# Side-chain swaps in a nanobody against CutC

A glutamate on one strand of CutC meets the starting nanobody in two ways, pairing with a lysine while a tyrosine rests against it. The target is a PF03932 family protein from Bacillota, and its sequence may cover just one domain.

Target: MMKPMLEICCGSFSDVKTAYENGADRVELNSALYMGGLTPTLANLIYAKEKCNMPVVTMVRPRGGGFCYSDEEYDIMLMDAKILLEHGADGIAFGFLTEEKMLDKKRTKEMIELIHEYGREAVFHRAFDCIDNQDSAAERLIRLGADRILTSGGAANVWDGRKQLKHLQNQYGKDITILAGSGVNDTNVRALIEYTGITQVHSSCGSWKCDVTAAGNAVDFSYDEAMKNCYQCADAGKVRKLAEEVSGV

Starting nanobody: EVQLVESGGGLVQPGGSLRLSCAASGRTLRIKAMAWFRQAPGQEREFVAGIQVKGKITLYADSVRGRFTNSRDNSKNTLYLQMNSLRAEDTAVYYCAAYLNYWPLDQLGPSQVDYWGQGTLVTVSS

The predicted pose of the binder on its target:
Amino acid sequence: MMKPMLEICCGSFSDVKTAYENGADRVELNSALYMGGLTPTLANLIYAKEKCNMPVVTMVRPRGGGFCYSDEEYDIMLMDAKILLEHGADGIAFGFLTEEKMLDKKRTKEMIELIHEYGREAVFHRAFDCIDNQDSAAERLIRLGADRILTSGGAANVWDGRKQLKHLQNQYGKDITILAGSGVNDTNVRALIEYTGITQVHSSCGSWKCDVTAAGNAVDFSYDEAMKNCYQCADAGKVRKLAEEVSGV
Amino acid sequence: EVQLVESGGGLVQPGGSLRLSCAASGRTLRIKAMAWFRQAPGQEREFVAGIQVKGKITLYADSVRGRFTNSRDNSKNTLYLQMNSLRAEDTAVYYCAAYLNYWPLDQLGPSQVDYWGQGTLVTVSS
Repeated sequence: MMKPMLEICCGSFSDVKTAYENGADRVELNSALYMGGLTPTLANLIYAKEKCNMPVVTMVRPRGGGFCYSDEEYDIMLMDAKILLEHGADGIAFGFLTEEKMLDKKRTKEMIELIHEYGREAVFHRAFDCIDNQDSAAERLIRLGADRILTSGGAANVWDGRKQLKHLQNQYGKDITILAGSGVNDTNVRALIEYTGITQVHSSCGSWKCDVTAAGNAVDFSYDEAMKNCYQCADAGKVRKLAEEVSGV
Repeated sequence: EVQLVESGGGLVQPGGSLRLSCAASGRTLRIKAMAWFRQAPGQEREFVAGIQVKGKITLYADSVRGRFTNSRDNSKNTLYLQMNSLRAEDTAVYYCAAYLNYWPLDQLGPSQVDYWGQGTLVTVSS
């Protein structure tokens, strides 16, 4: 049996280090995870590649709020991807949709070709979960040469999406890697892998670290009402527990 | 499933050349990297050369750099190892390996290999 792999969704080099030290097989490096993950800073990538001996996939996503980009936004995304690849990114996570919420074939092809010029992995992220006809999109992504699809099966989380995830794995998993993401944790990952047959899983393993300097008397840079003066980070214990469950399958 | 079949091994004198082939068949679309490993009697398998399938980027072990050339014919799904200036220490069974998961070339190890070939013997002797 192919050994399962754990990818940790990281918002900084600090998260990458936590993931690396606690059993992750790969990371997806982002900035601004509270917005769903944006393009990381170059310095965080350079630190990750210098200090951690594992694959680092980087997000290329210049803003939140959708996947149908202007021509200028798209040009910037290609430039960012090239820069990240030149500095050692092991893959690029991206997603392009049309206004009709269909796979953007032209932009997807162009990005895949760029990534493959560097011999790195082309990963279509959860924009896939916004597509109505996932079978048609998966078939196209295979033909275009994408390496992996990050998906929850079109549902809010992997458990709710597990029936569709099983379908995608059965139909396409021998031709493209299906990576299950959103709501994966140590309590559900064994059952998810056993039910779907998916062998690669993606989790933030997130927790909170507090920094009282986020607020002064009249200003507050906190972004979560329940967790004032705190920011999201990867939790070492959660990564370790999830890695143990994934390796035990 | 993927099947790997090596060929091209044999007996050669020091300074000679051999070309090894590894034909991949089956569900080859998912192969991310291929590599050559070798194993001398009583030794562990050691990395010789690796190639990323996409982009055709290669890396060589220090002991063979400049003498061996790794290449892949995408139309035939065949990996080649051209071995020149052979030395007695190159004597080993050479194995083809395929990886279904991506790893940076400098991190390819035998424990991550998904499919192995049967091996082909190369003997460099006077």

The structures here are computed, so every effect on binding is a prediction and none is a measurement. Numbering runs sequentially along each chain, without an antibody scheme.

That glutamate is the target's E121, and it shares the binder's K32 with nearby D147. Elsewhere, CDR1 reaches the target's G173 to T177, CDR2 sits by H116, and CDR3 covers M2, M5, N53 and P55. Each candidate is built from, and compared with, the incumbent, the best design so far.

## R30E, G55L and D114T

With R30E in CDR1, G55L in CDR2 and D114T in CDR3, the candidate ranks far worse. Binder R30 had hydrogen-bonded to target T177 and the G173 backbone, and G55 to the H116 backbone. No reliable pose emerges. A glutamate beside the target's acidic D175 is a plausible problem, though any of these swaps could contribute.

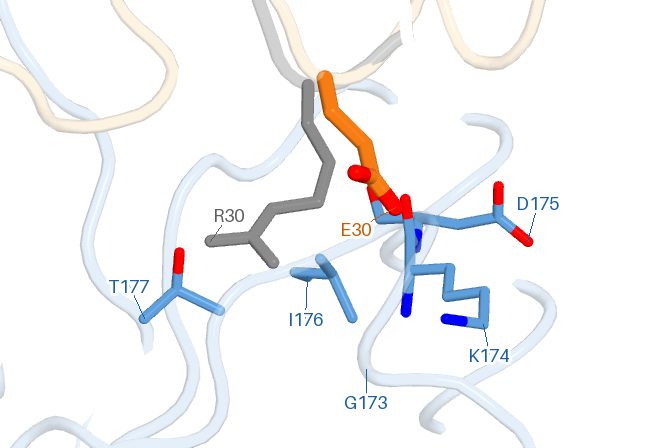
R30E laid onto the earlier pose near target G173 to T177, with the old side chain gray, the new one orange and target residues blue. Only one of the repeated predictions is pictured each time, with dashes for its possible hydrogen bonds; only those that persist from model to model count as bonds in the text.

## I57D, Y102F and D106N

I57D in CDR2, with Y102F and D106N in CDR3, ranks better and becomes the incumbent. F102 gives up the tyrosine's hydrogen bond to target D90 but still lies against D90, R120 and E121, suggesting that the hydroxyl is dispensable. D57 loses most of the isoleucine's contact with target Y118, N106 grazes N53, and binder Q107 now reaches M54. The credit cannot be divided.

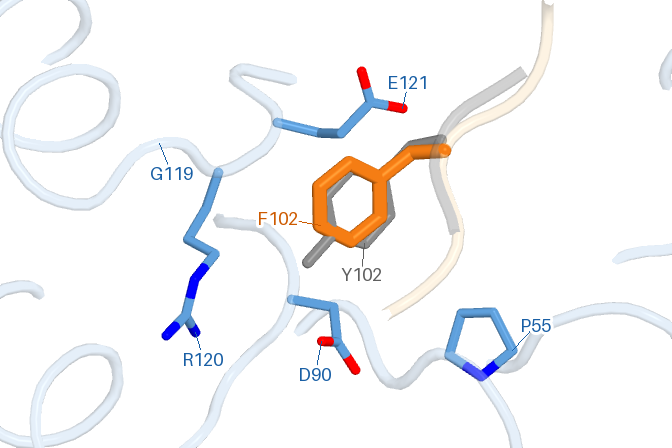
Y102F beside target D90, R120 and E121.

## N101R and Y115M

The modelled interaction gets weaker with the CDR3 swaps N101R and Y115M. Binder N101 had rested on target M5 and hydrogen-bonded to Q200, while Y115 had no stable contact. Arginine may be too long for that spot, but the candidate's placement is too uncertain to tell.

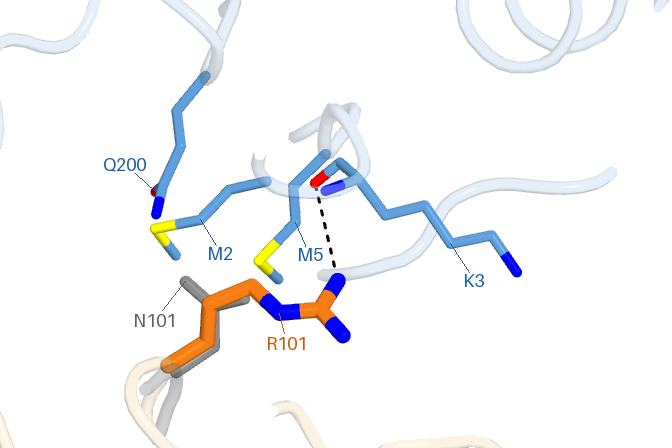
N101R near target M5 and Q200.

## Q52A, K54R and S111G

Combining Q52A and K54R in CDR2 with S111G in CDR3 leaves the ranking about level, so the incumbent stays. R54 keeps the lysine's contacts with target H116 and D147, adding G119 and a salt bridge to E121. A52 loses a faint touch on G119, and G111 only brushes K3, where serine had a backbone hydrogen bond. Gains and losses may cancel.

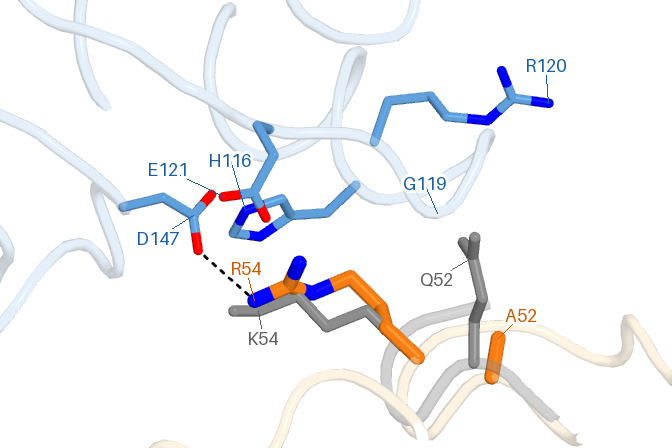
K54R and Q52A near target H116, G119, E121 and D147.

## D57H and L100V

D57H in CDR2 plus L100V in CDR3 ranks far worse, with no dependable pose. Binder D57 had only skimmed target Y118, whereas L100 lay against M2. The shorter valine may fall short of that methionine, although the histidine could also be responsible.

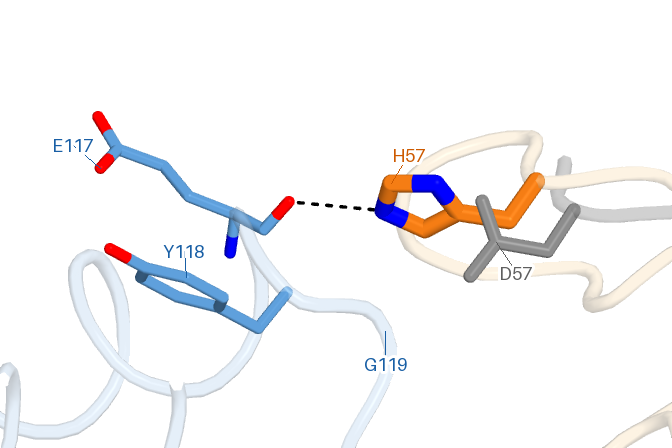
D57H near target E117, Y118 and G119.

## R30H, P104I and N106D

R30H in CDR1, joined by P104I and N106D in CDR3, makes the modelled interaction much weaker, and the pose is unresolved. Histidine lacks the reach R30 uses at target G173 and T177. Isoleucine removes a proline that sat on target P55 and may stiffen the loop. N106D merely restores the starting residue near N53.

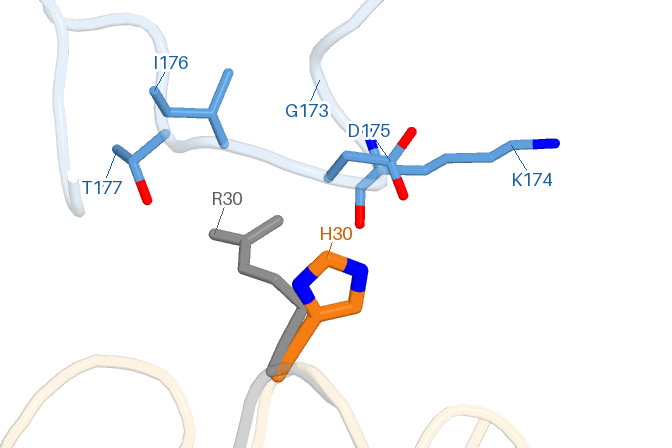
R30H laid onto the earlier pose near target G173 to T177.

## Y115P

On its own, Y115P in CDR3 ranks worse. Neither residue holds a steady target contact, yet binder R30 loses its hydrogen bonds to G173 and T177 and its contact with D175. Proline restricts the backbone, so the effect may travel through the shape of the loops.

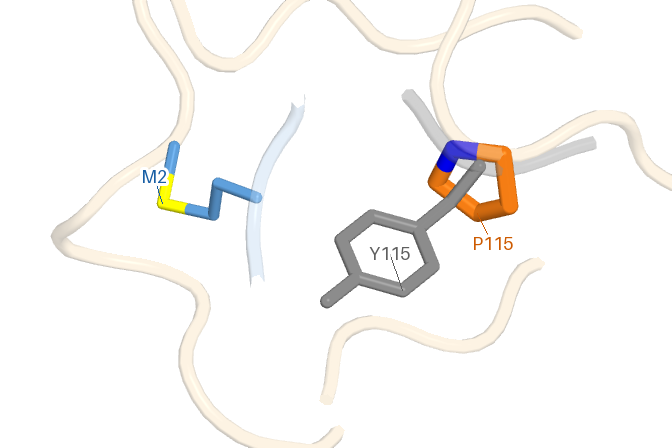
Y115P with target M2.

## K32T, F102Y and Q107Y

The candidate carrying K32T in CDR1 and F102Y and Q107Y in CDR3 ranks far worse and cannot be placed reliably. Threonine cannot replace K32's salt bridges to target E121 and D147, and tyrosine adds bulk where Q107 met N53 and M54. The starting design accommodated Y102, which makes the other swaps likelier suspects.

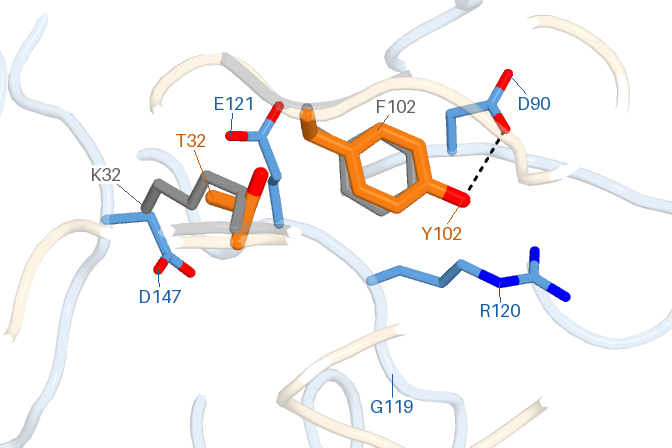
F102Y and K32T near target D90, E121 and D147.

## D57N, N101Q and Q107F

D57N in CDR2, with N101Q and Q107F in CDR3, gives a far weaker modelled interaction. D57N removes a charge near target Y118, N101Q lengthens the side chain bonded to Q200, and Q107F removes the amide bonded to N53. Without a trustworthy pose, the cause stays open.

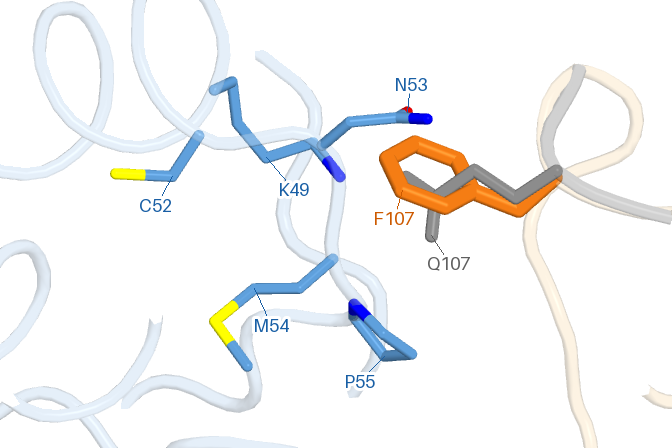
Q107F laid onto the earlier pose near target N53, M54 and P55.

## L100F and P104R

Swapping L100F and P104R into CDR3 ranks far worse and leaves no convincing pose. The original leucine and proline made compact, nonpolar contacts with target M2 and P55, respectively. A larger ring or a long charged chain may fit that surface poorly.

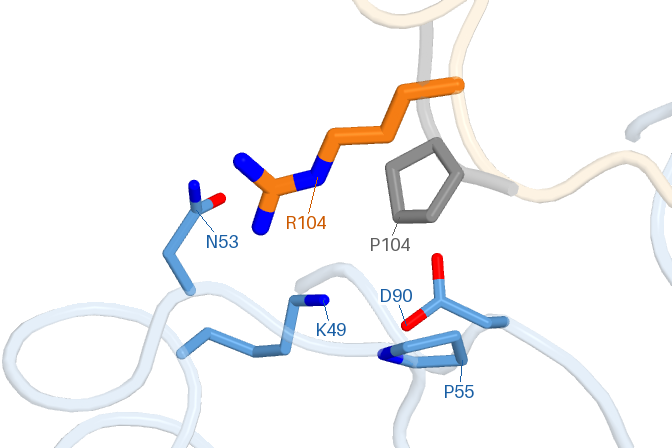
P104R near target K49, N53, P55 and D90.

## Q52A

Taken alone, Q52A in CDR2 ranks worse, and the pose becomes uncertain. Binder Q52 had only grazed target G119, so its contacts hardly explain the drop. A side chain larger than alanine may help support the loop.

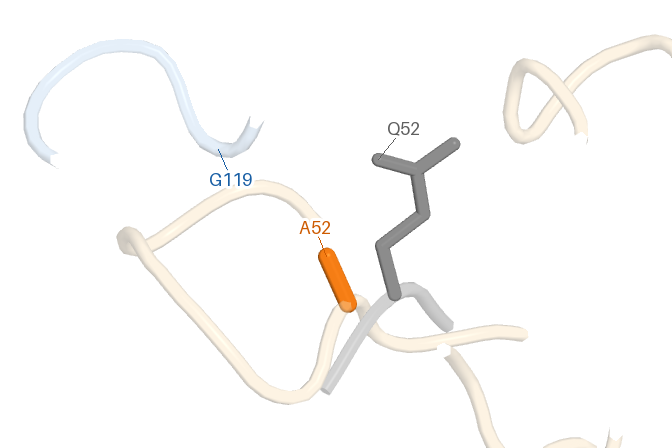
Q52A near target G119.

## K54R

The modelled interaction gets stronger with K54R alone in CDR2, making this the incumbent. Arginine keeps target H116 and D147, reaches G119, forms a salt bridge with E121 and hydrogen-bonds to the R120 backbone. Its broad guanidinium group can engage more partners than lysine's amine, which probably explains the gain. Binder N106 also picks up a hydrogen bond to N53.

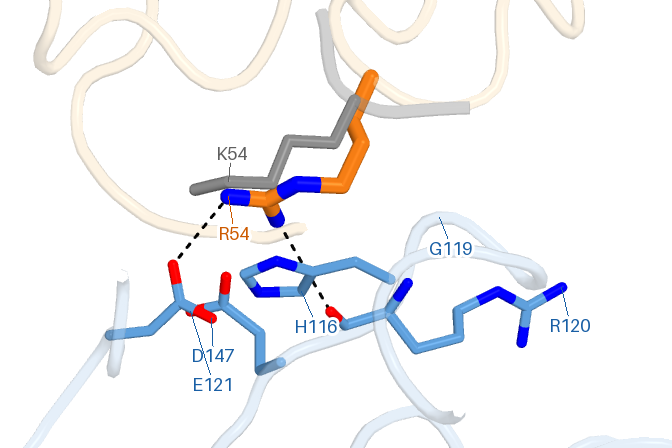
K54R among target H116, G119, R120, E121 and D147.

## R30K, R54K and D114F

R30K, R54K and D114F, spread across CDR1, CDR2 and CDR3, rank far worse, with no settled pose. The lysines preserve charge but may not reproduce R30's hydrogen bonds to target G173, K174 and T177, or R54's network around E121. Phenylalanine also adds bulk where D114 brushed M2, so the arginines' share is uncertain.

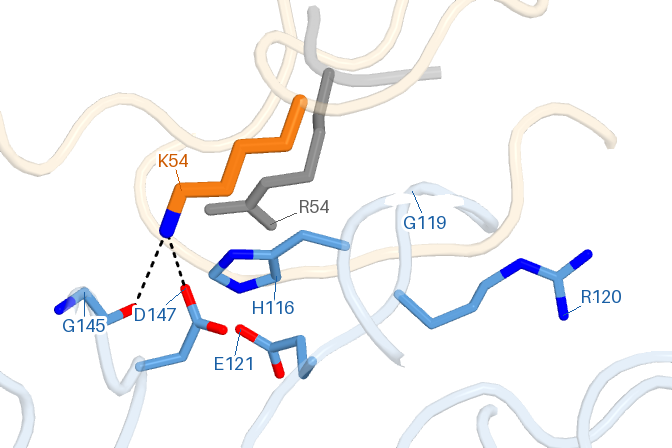
R54K near target H116, E121 and D147.

## S111G

S111G alone in CDR3 makes no real difference to the ranking and is not kept. Glycine retains the hydrogen bond to target K3 here, which is reasonable because that bond uses the binder's backbone.

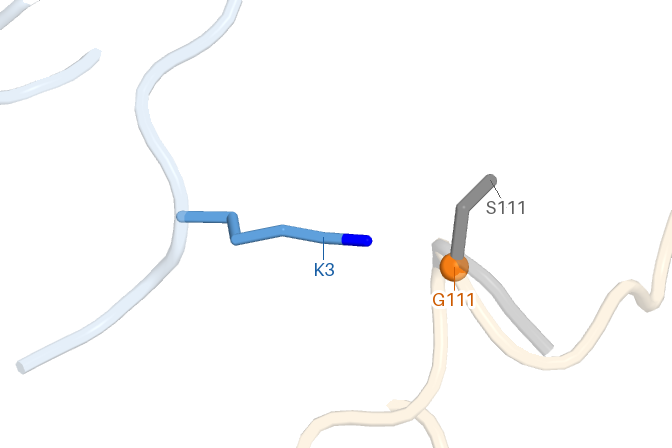
S111G beside target K3.

## R30V, R54L and W103L

With R30V in CDR1, R54L in CDR2 and W103L in CDR3, the modelled interaction is far weaker and no credible pose remains. Valine and leucine cannot supply the arginines' hydrogen bonds around target G173 or salt bridges at E121 and D147. Leucine also offers less surface than W103 laid over M5 and P55.

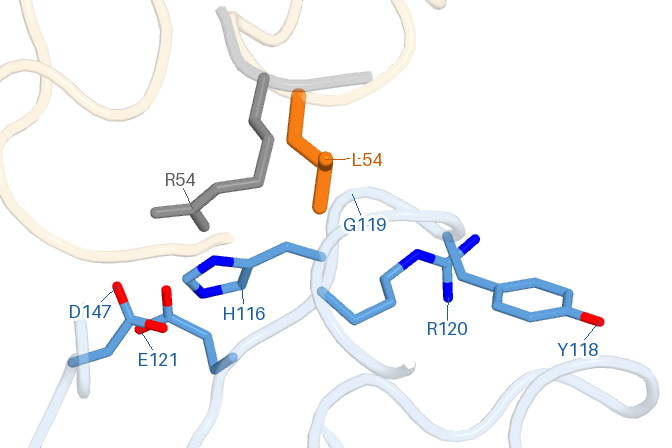
R54L laid onto the earlier pose near target H116, E121 and D147.

## R27Y and Q107T

R27Y in CDR1 and Q107T in CDR3 together rank better and are carried forward. Y27 still leans on target K174, giving up the salt bridge to D175 but also removing a positive charge close to that lysine. T107 stays against N53, without glutamine's hydrogen bond or M54 contact. The lost contacts do not explain the gain, though reduced repulsion might contribute.

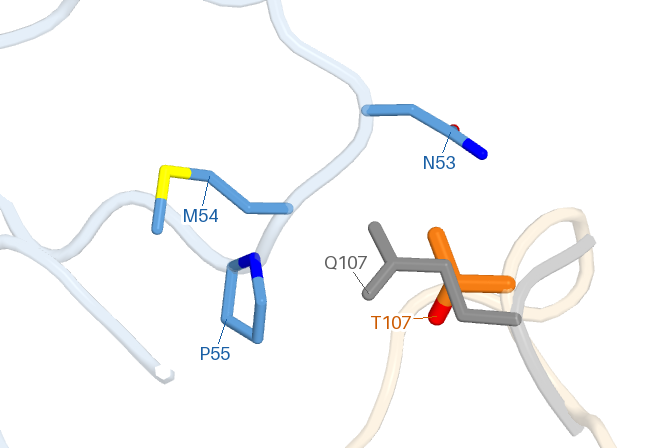
Q107T beside target N53, M54 and P55.

## Y27R, A33V and Q52I

Y27R and A33V in CDR1, with Q52I in CDR2, rank better and displace the incumbent. R27 regains the salt bridge to target D175, so having arginine here is evidently compatible with a better rank. I52 lightly touches G119 and R120, V33 stays off the target like alanine, and binder R54 loses its bridge to E121. The branched side chains may brace the loops, but no swap is isolated.

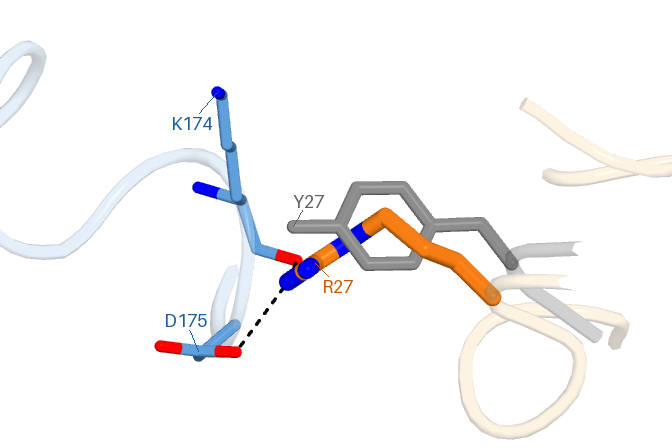
Y27R beside target K174 and D175.

## The resulting design

That last candidate is the overall best, carrying A33V, Q52I, K54R, I57D, Y102F, D106N and Q107T. It ranks far better than the start, with moderate confidence in its predicted interface. In this model, binder D57 also forms a salt bridge with target R120.

Sequence: EVQLVESGGGLVQPGGSLRLSCAASGRTLRIKVMAWFRQAPGQEREFVAGIIVRGKDTLYADSVRGRFTNSRDNSKNTLYLQMNSLRAEDTAVYYCAAYLNFWPLNTLGPSQVDYWGQGTLVTVSS

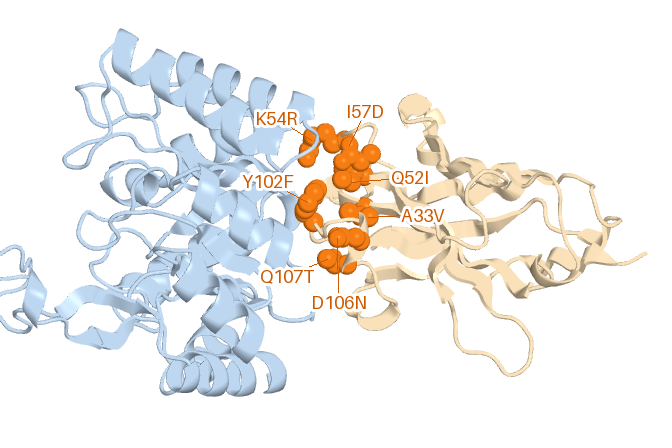
The whole complex, with the target pale blue, the binder pale orange and side chains that differ from the start as orange spheres.

## What this target wants

The predictions favor positive side chains at the target's E121 and D147: lysine at binder position 32 and arginine at 54, the only swap shown to help by itself. They also favor R30 for hydrogen bonding around target G173 to T177. Position 27 accommodates arginine or tyrosine against K174.

In CDR3, the favored set is L100 on target M2, the short amide N101 at Q200, aromatic F102 by D90, and W103 and P104 over P55. N106 and the small T107 sit at N53. Most of this evidence comes from grouped swaps, so individual requirements remain tentative.

The models argue against alanine at 52 and proline at 115, despite little direct contact at either position. Candidates that replace R30, K32 or any of L100, N101, W103 and P104, or put an aromatic ring at 107, all rank worse too.